Changes to a minibinder against a Listeria quinolone resistance protein

An arginine on a short strand near the N-terminus was the most distinctive residue of the site on this target, a quinolone resistance protein from Listeria. Beyond it lay a phenylalanine and then a loop rich in aromatic side chains.

Target sequence: MIDHSRFQNTYFENRFYPRIELSDVSFEKSDLSNLTLYSSSVHRVTFSDCKLTGIDFSETVFQNVTFQNCRLNLAGFNFSRFKSVAFTDCDLSGAEFDGTEFKQFMFTRCNLDECLFANTSLLGLDFTDSTFNKITATVPALKGLKVNREQALSLSTILGIIIEE

Starting minibinder, 76 residues: PPRPPRITLVRDPDGNPVIIVEVDDDDDDDDLEEVLVAFIDPEGHVVIRYRVADPDVALSLEEMAELAAMLREAAQ

Modelled complex:
């Protein structure tokens, strides 16, 4: 368990840390790339200006967490649960959210290109001020997702629609 | 192989504990380079801060948790 701590400009060994507990922690300008934090618990944590490329957060519970200005490309969130979580100004290209649950969750100005949203629900989420060329999702996942017109056109290809320009 | 880092607990002028982690930088036999400092901020958080970008020595999360425990015990 790690609590009431601030990590600034830190580098971590590429280690396997399953079932870690983080509570009241901040990471600032730190590199957590390729860490494996499988089946962990993350409560009241802030990641600011961090490199989290390829981090594995599979099967992790997040509550009251913010990611601000982070590089999260290829991050794994498969089978995770999010409650009161926000990603703001993040690069999430290629990140995976298979089997995830979202509650009180938002993306704001994120790069969502090549994200995977299988076996989940995006109901109530808003992608309009984020960007993507292509995402992978199951059709049921898209129900109730808020998008702009250009995004709706891009998502239609999930149904097998071919777009001629 | 590089020498193991030197971990020193000191106190600031107000008596607050500070941990300093230093390594031999290989350029000078007599000089140690401060690579990491740890202390408790006014809000009670353990702060762990690297002094250099891309240091030769990286600590594990377990080692950082040990530094935090040392600080909290020294602050009691």
């Amino acid at each position: 368990m790690i609590d009431h701590s601030r990590f600034q400009n830190t580098y971590f060994e590429n280690r396997f840390y399953p079932r870690i507990e983080l509570s009241d922690v901040s990471f600032e300008k730190s590199d957590l790339s390729n860490l494996t934090l499988y089946s962990s618990s993350v409560h009241r944590v802030t990641f600011s200006d961090c490199k989290l490329t390829g981090i594995d957060f599979s099967e992790t519970v997040f509550q009251n967490v913010t990611f601000q200005n982070c590089r999260l490309n290829l991050a794994g969130f498969n089978f995770s649960r999010f409650k009161s979580v926000a990603f703001t100004d993040c690069d999430l290209s290629g990140a995976e959210f298979d089997g995830t649950e979202f509650k009180q969750f938002m993306f704001t100005r994120c790069n969502l290109d090549e994200c995977l949203f299988a076996n989940t629900s995006l109901l109530g989420l808003d992608f309009t001020d984020s960007t993507f060329n292509k995402i992978t999702a199951t059709v049921p996942a898209l129900k109730g997702l808020k998008v702009n017109r250009e995004q709706a056109l891009s998502l239609s290809t999930i149904l097998g629609i071919i777009i001629e320009e | 192989p590089p020498r193991p880092p030197r971990i020193t607990l000191v106190r600031d002028p107000d008596g607050n504990p500070v941990i300093i982690v230093e390594v031999d930088d290989d350029d000078d036999d007599d000089d140690l380079e401060e690579v990491l400092v740890a202390f408790i901020d006014p809000e009670g958080h353990v702060v762990i801060r690297y002094r250099v970008a891309d240091p030769d020595v990286a600590l594990s999360l377990e080692e950082m948790a040990e530094l935090a425990a040392m600080l909290r015990e020294a602050a009691q």

All structures and binding effects described here were computed, and none was measured.

The binder's fourth strand lay alongside the target's, with V46, I48 and Y50 making backbone hydrogen bonds across target H4, R6 and Q8. Binder D41 formed a salt bridge with R6, while the following loop and helix covered the neighbouring surface. Each round started from the best design so far, called the parent sequence.

1. The first change was L to T at position 61, in the binder's helix. The leucine had nestled among target I2, F12, Y17 and I20, with a backbone hydrogen bond to Y17. Relative to the parent sequence, the variant was predicted to bind far worse, and it was dropped. The complex could not be modelled reliably. Threonine is shorter, more polar and less comfortable in a helix, so it probably served this hydrophobic patch poorly.

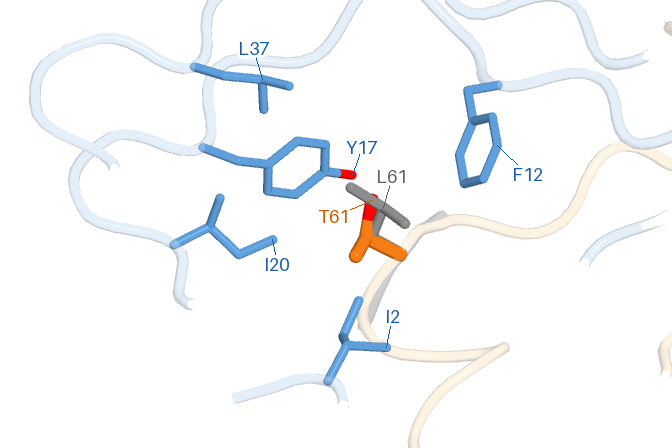
L to T at position 61, with the old side chain gray, the new one orange, and target I2, F12, Y17, I20 and L37 blue. Only one of the repeated predictions is pictured each time, with dashes for its possible hydrogen bonds; a bond that most other predictions lack is treated as absent in the text.

2. This round combined R to N at position 49 with L to I at position 61. On the fourth strand, R49 had touched and hydrogen-bonded to target Q8, while L61 occupied the hydrophobic patch. Predicted binding was diminished, and neither change was kept. No dependable structure emerged, and the effects could not be separated. Asparagine may have been too short to reach Q8, or isoleucine, which branches near the backbone like threonine, may have fitted badly.

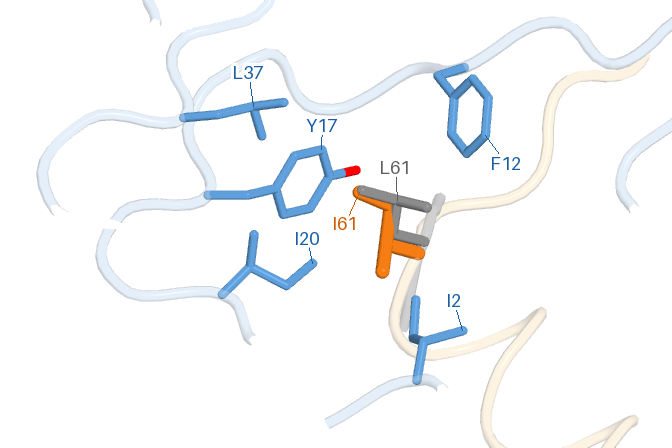
L to I at position 61, beside target I2, F12, Y17, I20 and L37.

3. Next came D to N at position 54, a loop residue that only grazed target Y11. The computed affinity roughly equalled that of the parent sequence, which was retained. Asparagine grazed Y11 too, and binder A58 picked up a contact with target F12. The charge at this peripheral position apparently mattered little.

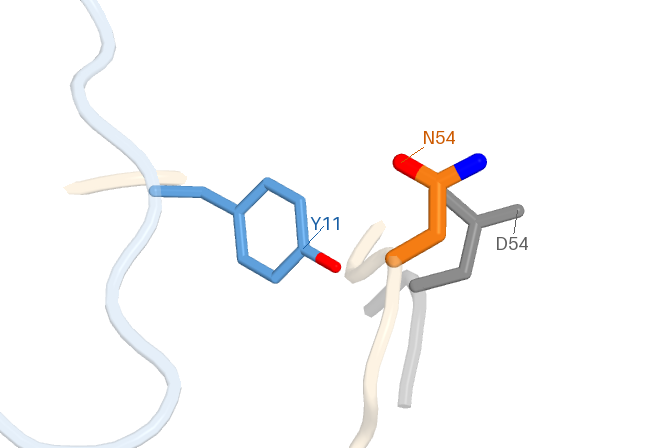
D to N at position 54, beside target Y11.

4. The change was H to Y at position 45, on the fourth strand, where histidine had rested against target H4 and R6. In this binder, it boosted predicted binding, and the variant became the parent sequence. Tyrosine kept those contacts and added target S5 and D24, although binder R72 lost its salt bridge with target D3. The larger ring probably helped by covering more of the strand.

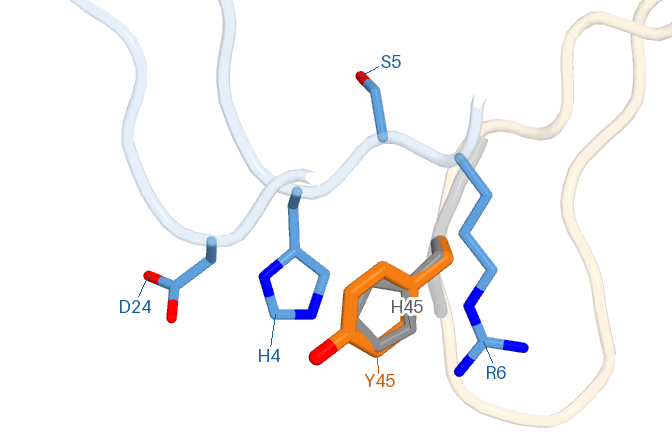
H to Y at position 45, beside target H4, S5, R6 and D24.

5. Back in the helix, the change was M to I at position 64, where methionine had leaned on target F7 and F12. With the parent sequence as the baseline, predicted affinity stayed about level, so methionine remained. Isoleucine touched the same rings, and binder E62 gained a hydrogen bond to target Y17. Either hydrophobic side chain seemed adequate against these phenylalanines.

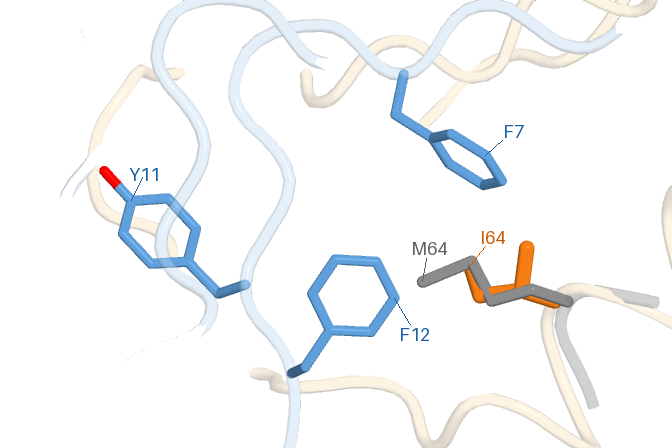
M to I at position 64, beside target F7, Y11 and F12.

6. One turn along came A to Q at position 68, where alanine had made no persistent contact with the target. The variant was expected to bind about as well as the parent sequence and was not adopted. Glutamine hydrogen-bonded to target S5 and the backbone of D3, and binder R72 recovered its salt bridge, but binder P55 left target Y11. The new polar contacts may only have repaid that loss and the cost of displacing water.

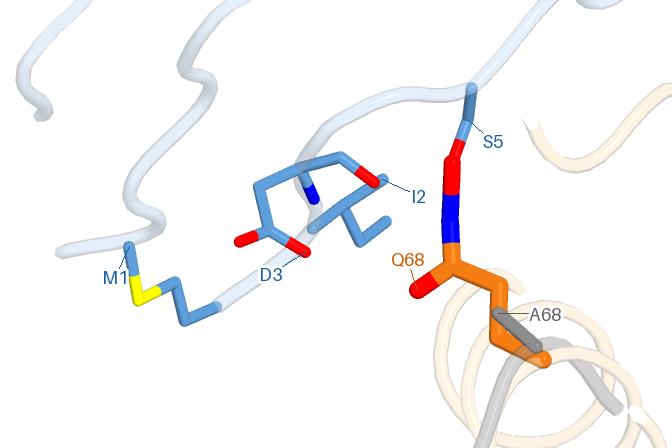
A to Q at position 68, beside target M1, I2, D3 and S5.

7. This round tried V to F at position 47, where valine had lain against target R6 and Q8 in the paired strands. Modelled binding was weakened, and valine stayed. Phenylalanine touched the same residues, and binder L61 registered a contact with target I20, so the contacts did not explain the loss. Valine's compact shape and preference for strands may have counted.

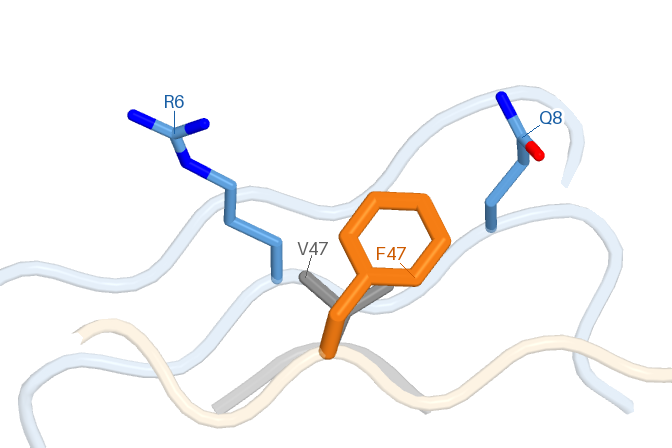
V to F at position 47, beside target R6 and Q8.

8. The next change was R to V at position 72, late in the helix, where arginine had hydrogen-bonded to the backbone of target D3 and H4. The predicted affinity trailed that of the parent sequence, and the change was discarded. Valine made no lasting contact with the target, presumably because it had neither the reach nor the side-chain hydrogen bond donors.

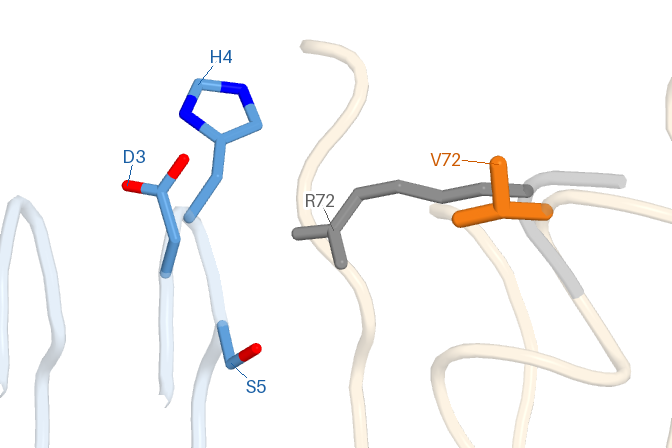
R to V at position 72, beside target D3, H4 and S5.

9. Another change, R to A at position 72, replaced that same partner of the D3 and H4 backbone. It reduced computed binding and was set aside. The binder could not be placed with confidence. Since alanine suits a helix well, the missing arginine interactions were a likelier cause than a disturbed fold.

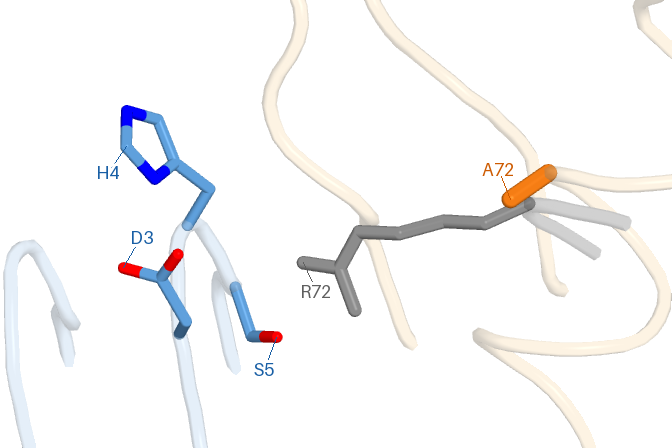
R to A at position 72, beside target D3, H4 and S5.

10. Here Y to L at position 45 accompanied R to E at position 72. The tyrosine had covered target H4, S5, R6 and D24, and the arginine had held the backbone of D3 and H4. Together they lowered predicted affinity sharply, and the parent sequence stood. The modelled arrangement was too uncertain to read. Losing the ring and putting a negative charge near target D3 could each have contributed.

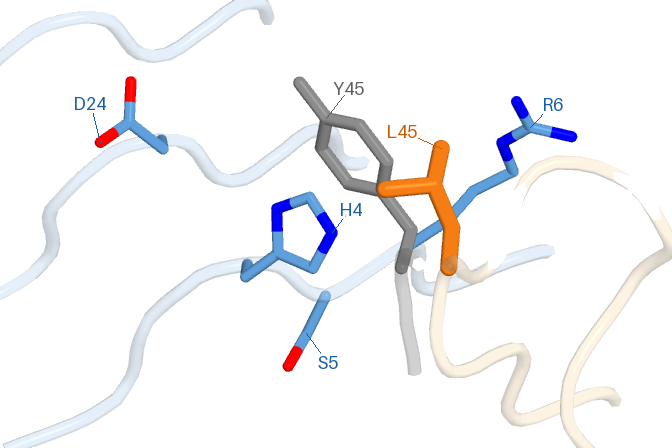
Y to L at position 45, beside target H4, S5, R6 and D24.

11. This round examined R to L at position 72, again exchanging the side chain that bonded to the D3 and H4 backbone. The variant was predicted to bind worse than the parent sequence, so arginine remained. Leucine found no stable contact, binder A58 lost target Y11, and binder L61 gained target I20. Taken together, the variants at 72 suggested a need for a long hydrogen bond donor that hydrophobic bulk could not meet.

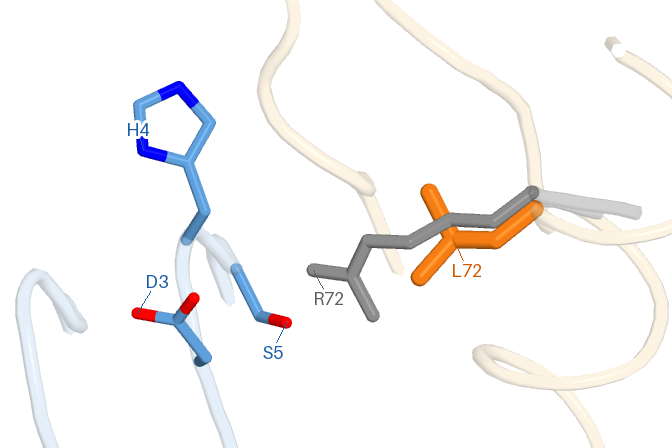
R to L at position 72, beside target D3, H4 and S5.

12. In the binder's loop, A to D at position 53 was paired with A to V at position 58. A53 had made no regular contact, whereas A58 had touched target Y11 and E13. Predicted binding was greatly enhanced, and both changes entered the parent sequence. D53 hydrogen-bonded to target N9, V58 added target F12 to its contacts, and binder D54 gained a backbone hydrogen bond to Y11. The pair probably seated the loop more snugly, though neither change was tested alone.

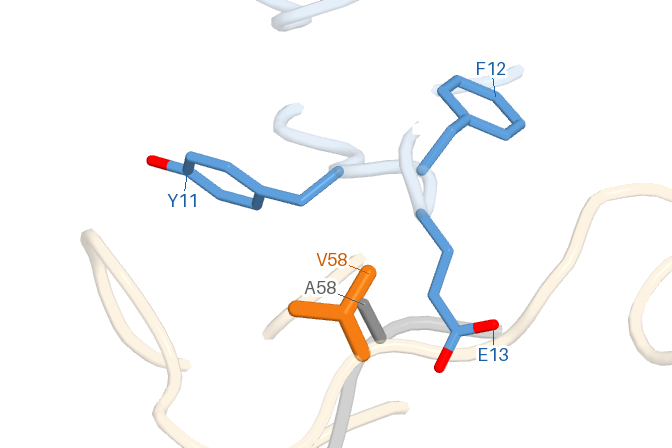
A to V at position 58, beside target Y11, F12 and E13.

13. The change was M to Y at position 64, where methionine still lay against target F7 and F12. The computed affinity exceeded that of the parent sequence, and tyrosine was carried forward. It kept both contacts and hydrogen-bonded to the backbone of target Y11. Isoleucine had offered only hydrophobic contact here, so the advantage plausibly came from a ring that fitted the phenylalanines while presenting a hydroxyl to the backbone.

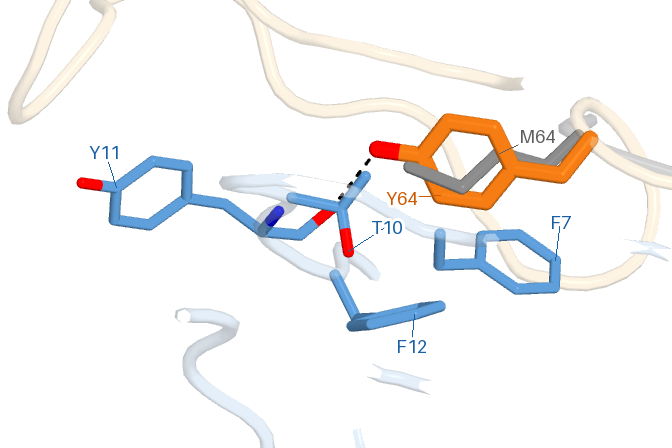
M to Y at position 64, beside target F7, T10, Y11 and F12.

14. This round joined D to E at position 26 with Y to M at position 50. D26, in a loop, had no sustained target contact. Y50, on the fourth strand, had made backbone hydrogen bonds with target Q8 and N9 and lain along N9, T10 and Y11. The pair reduced predicted binding and was not kept. E26 likewise stayed clear of the target. M50 still bonded to Q8 and touched N9 but lost the rest, and binder V47 parted from Q8. The missing ring was the likelier cause, although it was not isolated.

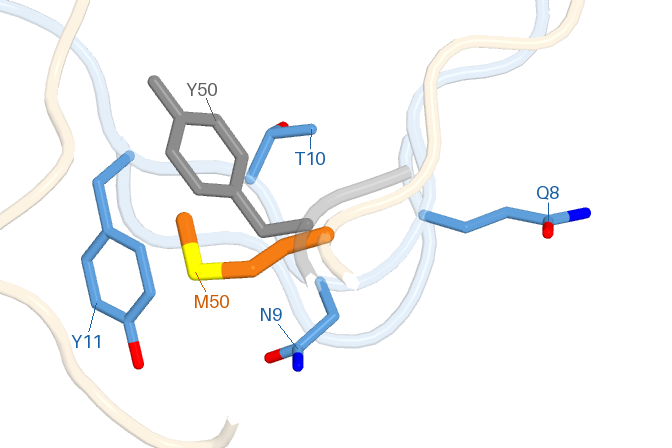
Y to M at position 50, beside target Q8, N9, T10 and Y11.

15. Here Y to F at position 45 came with Y to R at position 64. Y45 had rested on target H4, S5 and R6, and Y64 on F7 and F12, with its hydrogen bond to the Y11 backbone. Against the parent sequence, predicted affinity fell steeply, and both tyrosines stayed. No trustworthy model of the complex resulted. A charge between the phenylalanines seemed more disruptive than a missing hydroxyl at 45, but the round could not distinguish them.

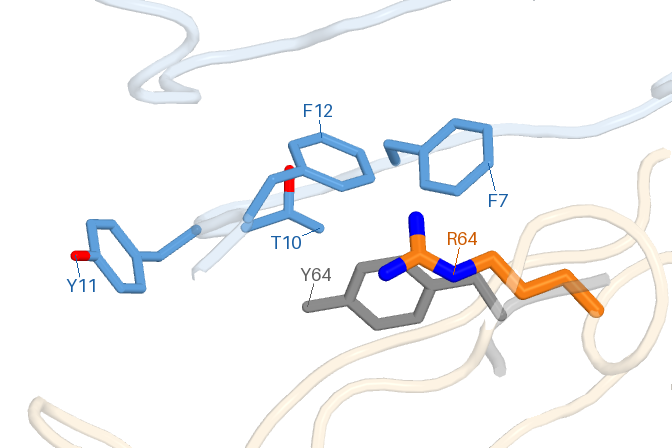
Y to R at position 64, beside target F7, T10, Y11 and F12.

The best design was the one from round 13, carrying Y45, D53, V58 and Y64. It was predicted to bind far better than the starting design, with a confidently modelled interface.

Final sequence: PPRPPRITLVRDPDGNPVIIVEVDDDDDDDDLEEVLVAFIDPEGYVVIRYRVDDPDVVLSLEEYAELAAMLREAAQ

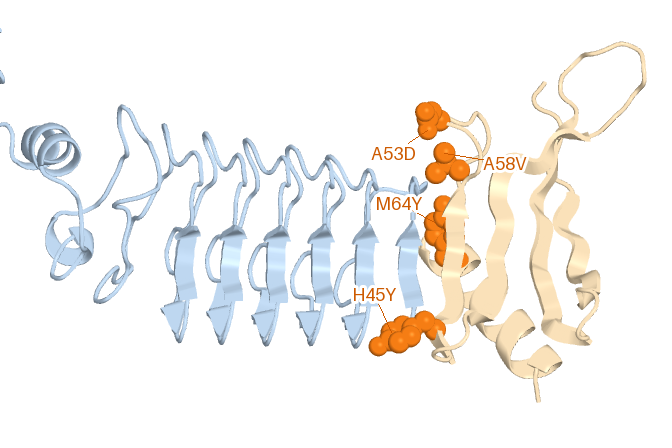
The whole final complex, with the target pale blue, the binder pale orange, and side chains that differ from the start as orange spheres.

Overall, the predictions favored a binder strand paired with target H4 to Q8 through V46, I48 and Y50, with tyrosine at 45, compact valine at 47 and probably tyrosine at 50. In the final model, binder D41 and E43 formed salt bridges with target R6. In the loop, D53 and V58 were favored as a pair against target N9 and Y11 to E13.

The helix did best with leucine at 61 in the hydrophobic patch, tyrosine at 64 against target F7 and F12, and arginine at 72 reaching the backbone of target D3 and H4. The predictions argued against a small polar residue at 61, phenylalanine at 47 and aliphatic residues at 72. Glutamate at 72 and arginine at 64 also looked unfavorable, though each was seen only alongside another change.